# A nanobody against a helix and loop surface of an Abi family protein

The nanobody covered one face of a helix and the loops beside it on its target, an Abi family protein from Enterobacterales. Aromatic and aliphatic side chains ran through this surface, with mostly acidic residues among and around them. All structures and binding outcomes described here came from a model, and none was measured.

Target sequence: MPTTLYSKPYRTPADLINDLKSKKLEFLDEAEAENTLSQISYYHFKIYLHPLLDPASPGGKHYRKDEYFEYGVELYRFDEKLRVLLFGVIARRLC

Starting nanobody: QVQLQESGGGLVQPGGSLRLSCAASGTLIALSPMGWYRQAPGKERELVASILILGRTIYAESVEGRFTISRDNVKNTLYLQMNSLKPEDTAMYYCRDVRTDSWGQGTQVTVSS

Predicted starting complex, target first:
Amino acid sequence: MPTTLYSKPYRTPADLINDLKSKKLEFLDEAEAENTLSQISYYHFKIYLHPLLDPASPGGKHYRKDEYFEYGVELYRFDEKLRVLLFGVIARRLC
Amino acid sequence: QVQLQESGGGLVQPGGSLRLSCAASGTLIALSPMGWYRQAPGKERELVASILILGRTIYAESVEGRFTISRDNVKNTLYLQMNSLKPEDTAMYYCRDVRTDSWGQGTQVTVSS
């Protein structure tokens, strides 16, 4: 497959990981992180990384010391499960 | 309201051991990444150990092999077993619930001959 044209703001999972590392986010397992990012929408997922940001950092764009990508993954997956359960309850009541 | 109450700190000699406890209320620690952090005078707070929801652990390099994080989900309590303590481990130790970003008030650990 030819290289993706840069004129669009597409980033591969590897590109996303490198960007996050440049902002000082730590990773327990980068290969696992790459797999996770290939399976989820980063735009939605990054909301769960936002509370890990250091507001005192330049522009508020760098993470606090000792914050891990995997914290965001676990928070994302917990909220995802909660949303599925809540949807089931709401659908049952509508019936 | 989330409350985290640390205990078990104290004064010990180098090479000694302590076990810290963090009793939680208003939150279920089984549903959150949990962590122990420490802050020595004049230094930034740093992660000591974390335990993730499914039980995977993270340790700072400086404590790996000497400290063990664990939890009792029935008692809703997080633990830190600290062995082979060194003067460099002297700090205020804090418990954190990552999901709620809640912190305890800390327990002092002092390692001194």
């Amino acid at each position: 497959m030819p290289t993706t044209l840069y004129s669009k703001p597409y980033r591969t999972p590897a590109d996303l990981i490198n960007d996050l590392k440049s902002k000082k986010l730590e990773f327990l397992d980068e290969a696992e992180a790459e797999n996770t990012l290939s399976q989820i929408s980063y735009y939605h997922f990054k909301i769960y990384l936002h509370p890990l940001l250091d507001p005192a950092s330049p522009g508020g764009k760098h993470y606090r010391k000792d914050e891990y990508f995997e914290y965001g993954v676990e928070l994302y997956r917990f909220d995802e499960k909660l949303r599925v359960l809540l949807f089931g309850v709401i659908a049952r009541r509508l019936c | 309201q989330v409350q985290l109450q640390e205990s078990g700190g104290g004064l010990v000699q180098p090479g000694g051991s302590l076990r810290l406890s963090c009793a939680a209320s208003g939150t279920l620690i089984a549903l959150s990444p949990m962590g122990w952090y420490r802050q020595a005078p004049g230094k930034e707070r740093e992660l000591v150990a974390s335990i993730l929801i499914l039980g995977r652990t993270i340790y700072a390099e400086s404590v790996e092999g000497r400290f063990t994080i664990s939890r009792d989900n029935v008692k809703n309590t997080l633990y830190l077993q600290m062995n082979s303590l060194k003067p460099e481990d002297t700090a205020m130790y804090y418990c954190r619930d990552v999901r709620t970003d809640s912190w305890g008030q800390g327990t002092q650990v002092t390692v001194s001959s």

Residues are numbered sequentially along each chain, without an antibody scheme. The target's helix presented Tyr71, Glu74, Leu75 and Phe78, while its loops supplied Leu28 and the stretch from Arg64 to Tyr68. All mutations were in the binder, and each mutant was built on and compared with the baseline, the best design up to that point.

## The helix face and its flanking loops

The first mutant combined Leu31 to Ile in CDR1 with Ile58 to Phe in CDR2. Leu31 had rested on target Phe78, and Ile58 against target Leu28 and Tyr68. Predicted binding was reduced. Ile31 kept its partner, but Phe58 touched only Leu28, and binder Arg56 lost its salt bridge to target Glu32. The ring may have fitted poorly between the loops, although neither mutation was tested alone.

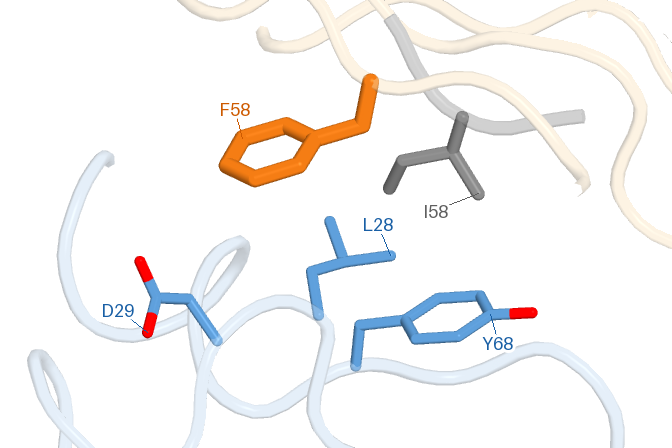
Ile58 to Phe, with the old side chain in gray, the new one in orange and target Leu28, Asp29 and Tyr68 in blue. Dashes in these pictures mark polar contacts in a single prediction; only those that persist from model to model count as bonds in the text.

Leu52 to Asn and Ile53 to Arg were made together in CDR2. Leu52 had lain against target Tyr71 and Glu74, while Ile53 touched Glu74 and hydrogen-bonded to it through the binder backbone. Predicted affinity was far lower. The model found no reliable placement for this mutant. Replacing adjacent hydrophobic side chains with polar ones plausibly stripped nonpolar cover from the helix.

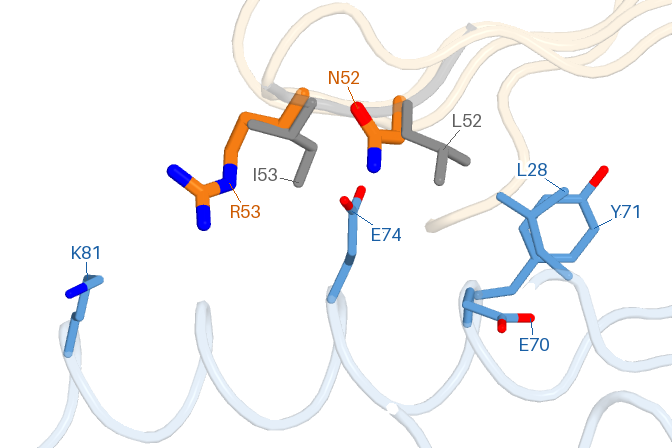
Leu52 to Asn and Ile53 to Arg, laid onto the baseline pose, with target Leu28, Glu70, Tyr71, Glu74 and Lys81.

Arg96 to Gly changed a CDR3 residue that formed a salt bridge with target Glu67 but also sat near the like charge of target Arg64. The calculation strongly disfavored it, and no dependable complex emerged. Any relief from repulsion was probably outweighed by losing the long, charged side chain, and glycine may also have loosened the loop.

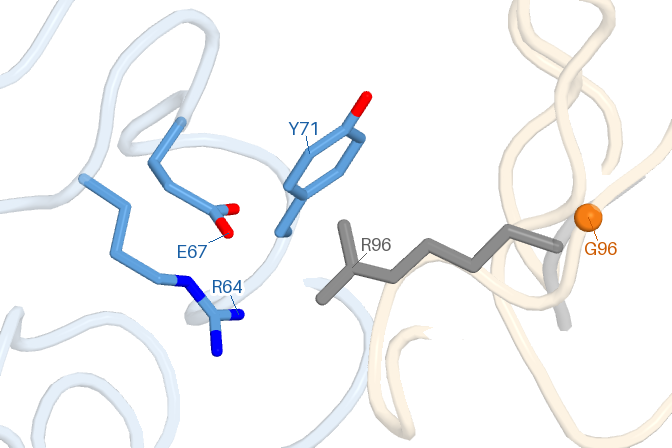
Arg96 to Gly, with target Arg64, Glu67 and Tyr71.

Leu31 to Asp placed a short, acidic side chain where leucine had met target Phe78. It was predicted to strengthen binding, and Asp31 entered the baseline. The aspartate still touched Phe78 and gained no new partner, so the contacts did not explain the improvement.

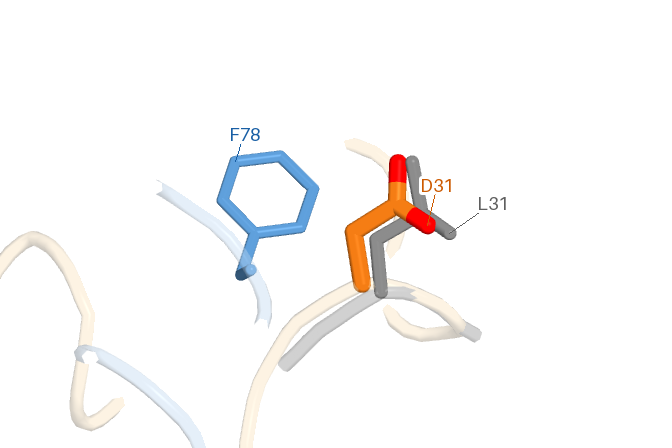
Leu31 to Asp beside target Phe78.

## CDR2 and CDR3 at target Tyr71

Leu52 to Asn was next paired with Val98 to Ile in CDR3. Both original residues touched target Tyr71, and Leu52 also met target Glu74. The pair was predicted to diminish binding sharply, and its position on the target was uncertain. Asn52, shared with the earlier CDR2 double mutant, was the likelier cause, since a polar amide makes a poor substitute for leucine against a ring.

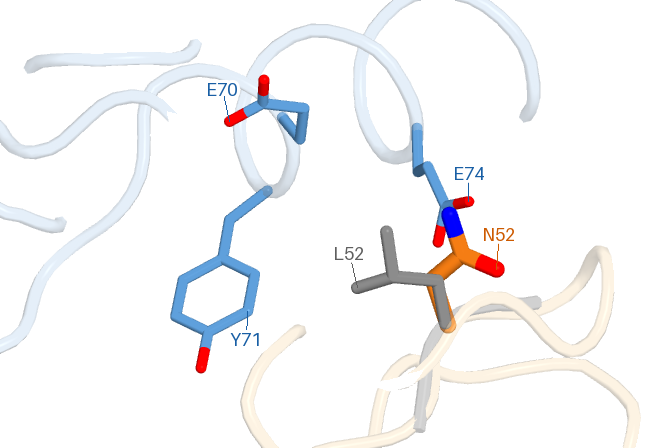
Leu52 to Asn, superimposed on the baseline pose, with target Glu70, Tyr71 and Glu74.

The same neighbors of target Tyr71 were then changed by Leu52 to Trp and Val98 to Arg. Predicted affinity was much lower, with no trustworthy structure to inspect. The indole may have been too large, or the arginine too long and charged for a packing site, but the two effects could not be separated.

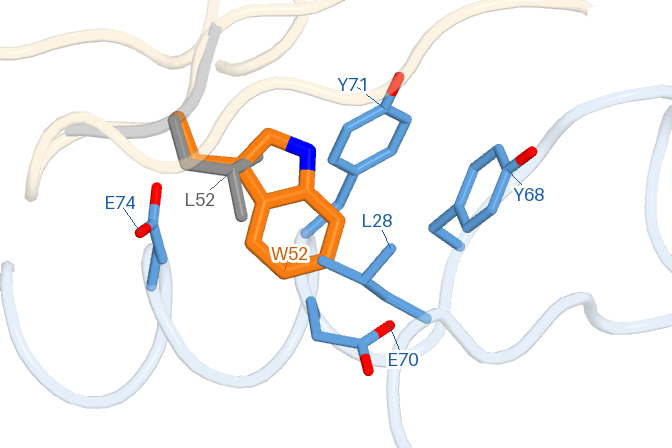
Leu52 to Trp, laid onto the baseline pose, with target Leu28, Tyr68, Glu70, Tyr71 and Glu74.

Val98 to Ile alone added one carbon to a side chain resting on target Tyr71. Predicted binding was essentially unchanged, and the baseline kept valine. Ile98 held the same contact, and binder Pro33 picked up one with target Glu74. This tolerance pointed further to Asn52 as the source of the loss when the two were combined.

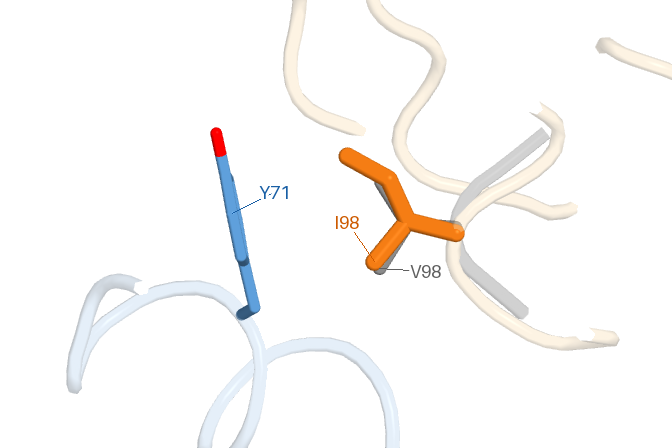
Val98 to Ile against target Tyr71.

## The target loops and the edge of CDR1

Ile58 to Val shortened the side chain that spanned target Leu28 and Tyr68. The mutation was predicted to weaken binding. Valine still reached both residues, so the contacts gave no clear reason, though it may have filled the space less snugly.

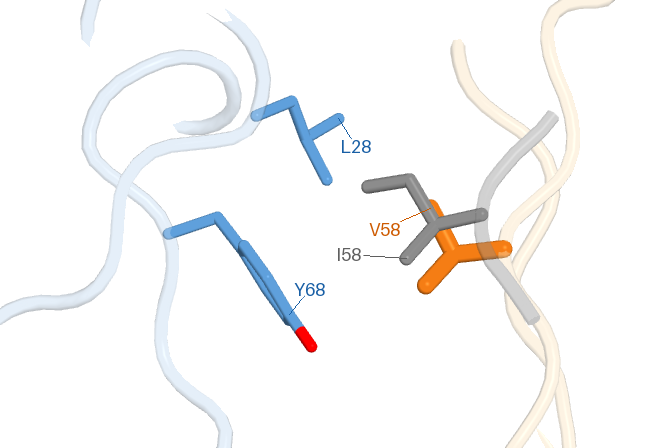
Ile58 to Val, with target Leu28 and Tyr68.

Arg96 to Lys kept the positive charge that paired with target Glu67 near target Arg64. Predicted binding was greatly reduced, and the model could not settle on a bound arrangement. Together with the glycine result, this suggested that charge alone was insufficient. Arginine's reach and its flat guanidinium group, which can donate several hydrogen bonds, probably mattered.

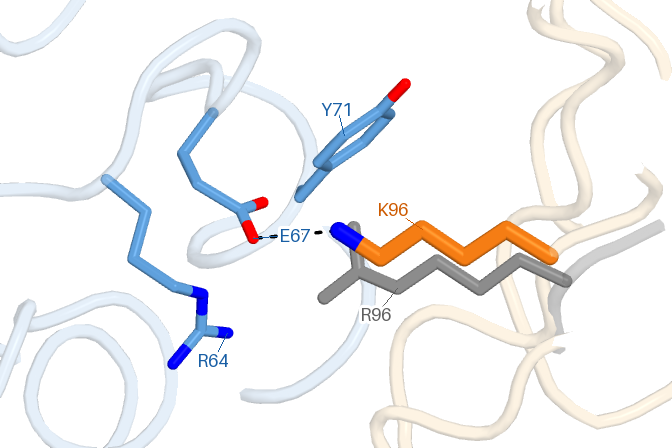
Arg96 to Lys, with target Arg64, Glu67 and Tyr71.

Ala30 to Glu added an acid at a CDR1 position with no lasting target contact. Predicted affinity stayed about level, and the mutation was not retained. Glu30 found no steady partner either, consistent with a position outside the interface.

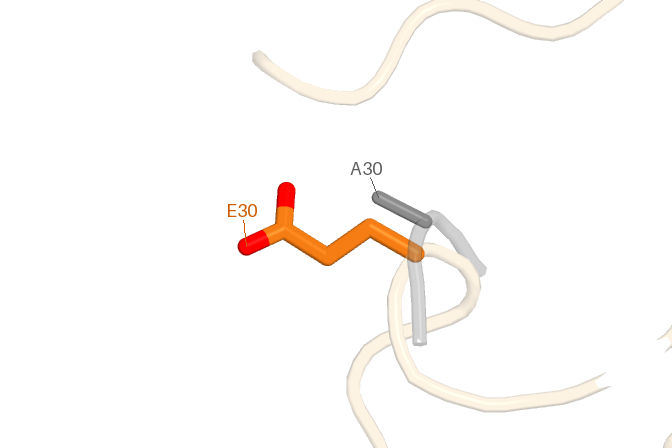
Ala30 to Glu, with no target residue close enough to be drawn.

Ile58 to Asn put an amide of similar size where isoleucine had touched target Leu28 and Tyr68. It was heavily disfavored by the calculation and yielded no reliable binding geometry. Burying a polar group against these side chains would likely cost hydration with little in return.

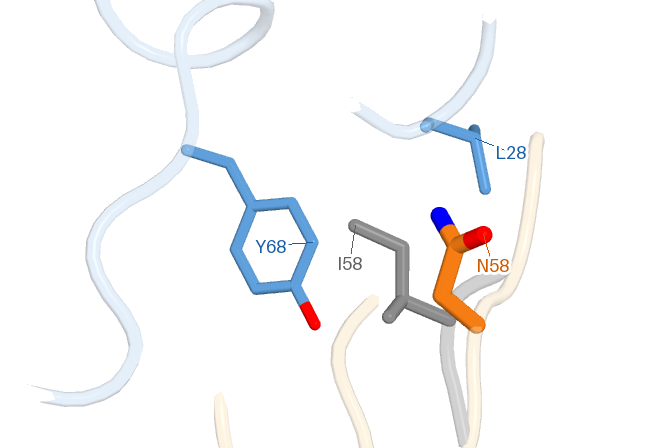
Ile58 to Asn, superimposed on the baseline pose, with target Leu28 and Tyr68.

## Along the target helix

Ile58 to Val was combined with Arg99 to Tyr in CDR3. In the baseline, Ile58 met target Leu28 and Tyr68, and Arg99 leaned on target Leu75. Predicted affinity was lower. Tyr99 kept the Leu75 contact and hydrogen-bonded to the target backbone at Tyr71 and Leu75, but Val58 lost Tyr68 and binder Ser50 no longer packed against Tyr71. Valine had already been unfavorable alone, so the tyrosine's own effect remained unclear. Its new hydrogen bonds did not rescue the pair.

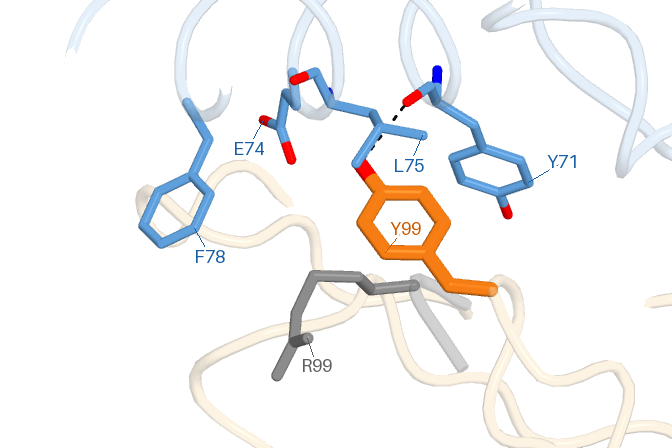
Arg99 to Tyr, with target Tyr71, Glu74, Leu75 and Phe78.

Val98 to Met introduced a longer, unbranched side chain at the contact with target Tyr71. It was predicted to weaken binding severely, leaving the nanobody without a well-defined placement. Since isoleucine had been tolerated, the position appeared to need a compact, beta-branched shape as well as hydrophobicity.

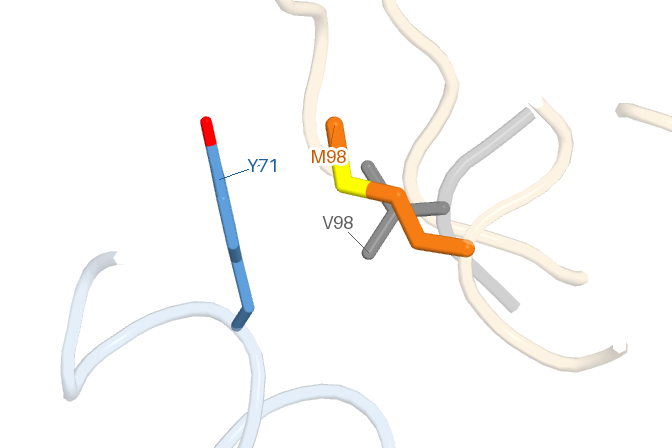
Val98 to Met beside target Tyr71.

Leu52 to Phe was made together with Val98 to Ile. Leu52 had touched target Tyr71 and Glu74, and Val98 only Tyr71. The mutant was predicted to boost binding, and both mutations joined Asp31 in the baseline. Phe52 kept the old contacts and extended to target Leu28 and Glu70, while Ile98 stayed on Tyr71. Binder Ile53 reached target Phe78, and binder Arg96 gained a hydrogen bond to the backbone of target Pro51. In exchange, binder Leu47 lost target Tyr68, and binder Arg56 lost its salt bridge to target Glu32.

Because Ile98 alone had been neutral, Phe52 probably drove the gain, though the two may have cooperated. A phenyl ring seemed able to bridge the helix and the adjacent loop without the polarity of asparagine or the bulk of tryptophan.

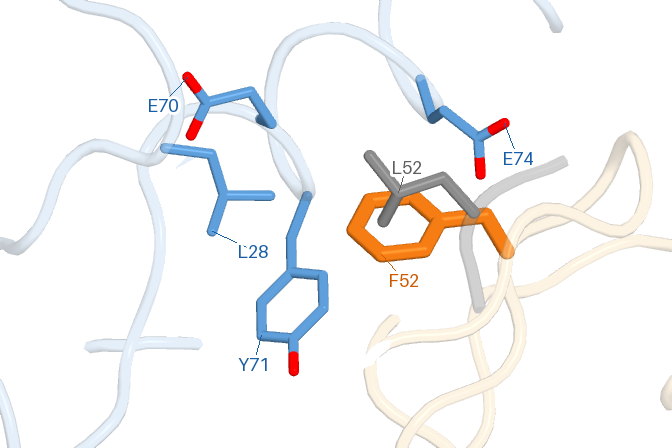
Leu52 to Phe, with target Leu28, Glu70, Tyr71 and Glu74.

## The ends of CDR2 and the CDR3 loop

Ser50 to Asp altered a CDR2 residue that both touched target Tyr71 and hydrogen-bonded to it. Predicted binding was greatly reduced. Asp50 preserved both interactions, but the surrounding contacts shifted. Binder Pro33 traded target Tyr71 and Leu75 for Glu74, and binder Leu47 stopped packing against target Asp66. Binder Tyr37 gained a contact with Asp66 and a hydrogen bond to Tyr71. The likely cost was confining a larger, negatively charged group against an already acidic surface.

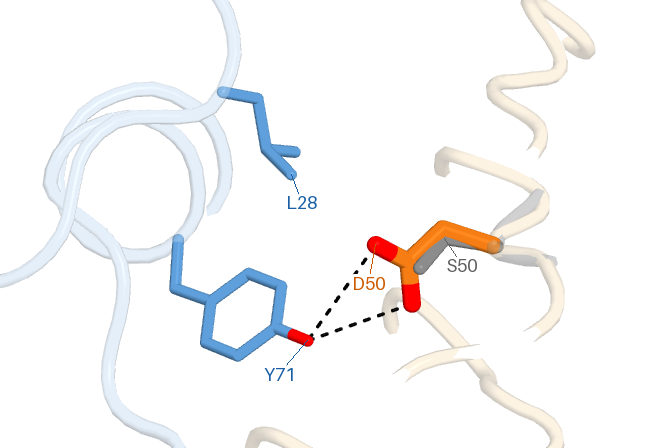
Ser50 to Asp, with the old binder laid onto the new pose, beside target Leu28 and Tyr71.

Ile58 to Lys brought a long, positively charged side chain to the contact with target Leu28 and Tyr68. Predicted affinity was far lower, and no convincing complex was obtained. As with asparagine, the site seemed to reject a polar group in place of branched hydrocarbon.

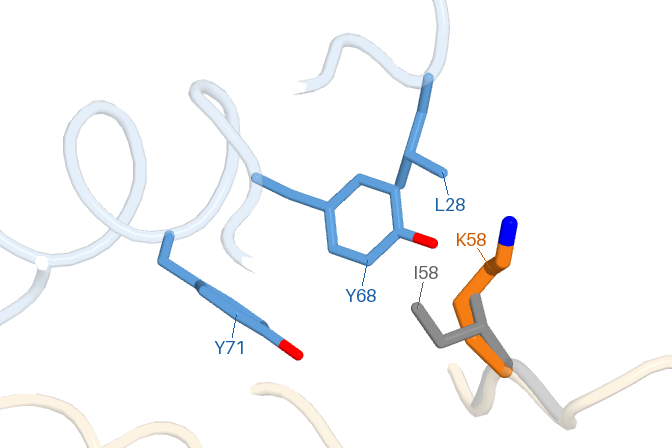
Ile58 to Lys, laid onto the baseline pose, with target Leu28, Tyr68 and Tyr71.

Thr100 to Ser removed a methyl group from a CDR3 residue that had no persistent contact with the target. Predicted binding was improved, and the mutant became the baseline. Ser100 had no steady contact either, but binder Arg99 gained a salt bridge to target Asp79, and binder Ile53 reached target Leu75. The effect was presumably indirect, with the smaller residue letting the loop settle differently.

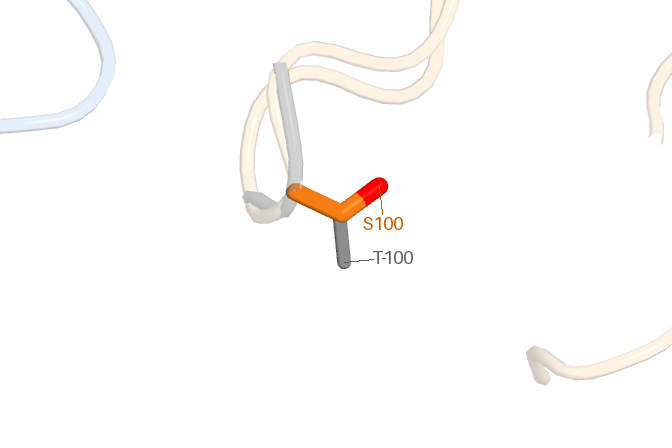
Thr100 to Ser, with no target residue near enough to be shown.

## The whole interface

The best design carried Leu31 to Asp, Leu52 to Phe, Val98 to Ile and Thr100 to Ser. Its predicted affinity was far higher than that of the starting nanobody, and its interface was modelled with confidence.

Final nanobody: QVQLQESGGGLVQPGGSLRLSCAASGTLIADSPMGWYRQAPGKERELVASIFILGRTIYAESVEGRFTISRDNVKNTLYLQMNSLKPEDTAMYYCRDIRSDSWGQGTQVTVSS

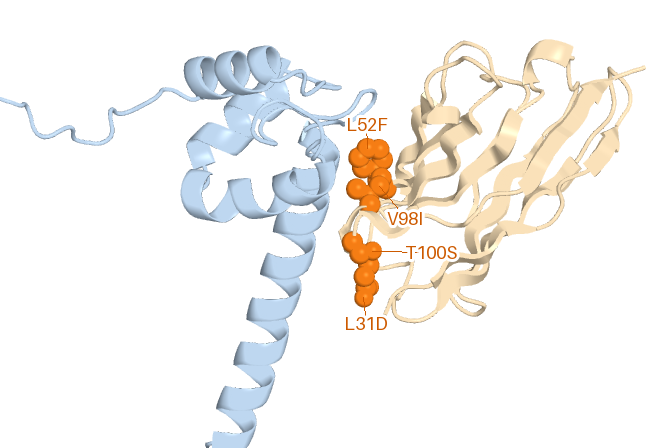
The whole final complex, with the target in pale blue, the binder in pale orange and the side chains that differ from the start as orange spheres.

The predictions favored a binder that surrounded target Tyr71 with closely fitted, uncharged side chains. Binder Pro33 lay against it, Ser50 supplied a small hydrogen-bonding group, Phe52 linked the helix to target Leu28, and position 98 accepted valine or isoleucine. Between target Leu28 and Tyr68, binder Ile58 was preferred to every replacement tried.

Around this core, the favored design kept binder Arg96 paired with target Glu67, a role that lysine did not fill. Salt bridges also joined binder Arg99 to target Asp79 and binder Asp101 to target Arg64, while the backbones of binder Leu47 and Ile53 hydrogen-bonded to target Asp66 and Glu74, respectively. Aspartate at binder position 31 and serine at 100 improved predicted binding without gaining contacts of their own.

The calculations argued against polar or charged residues at binder position 58, asparagine at 52, an acid at 50, a long side chain at 98 and the replacement of Arg96. Against this surface, they favored nonpolar side chains of closely matched shape in the center, with charges kept around the edge.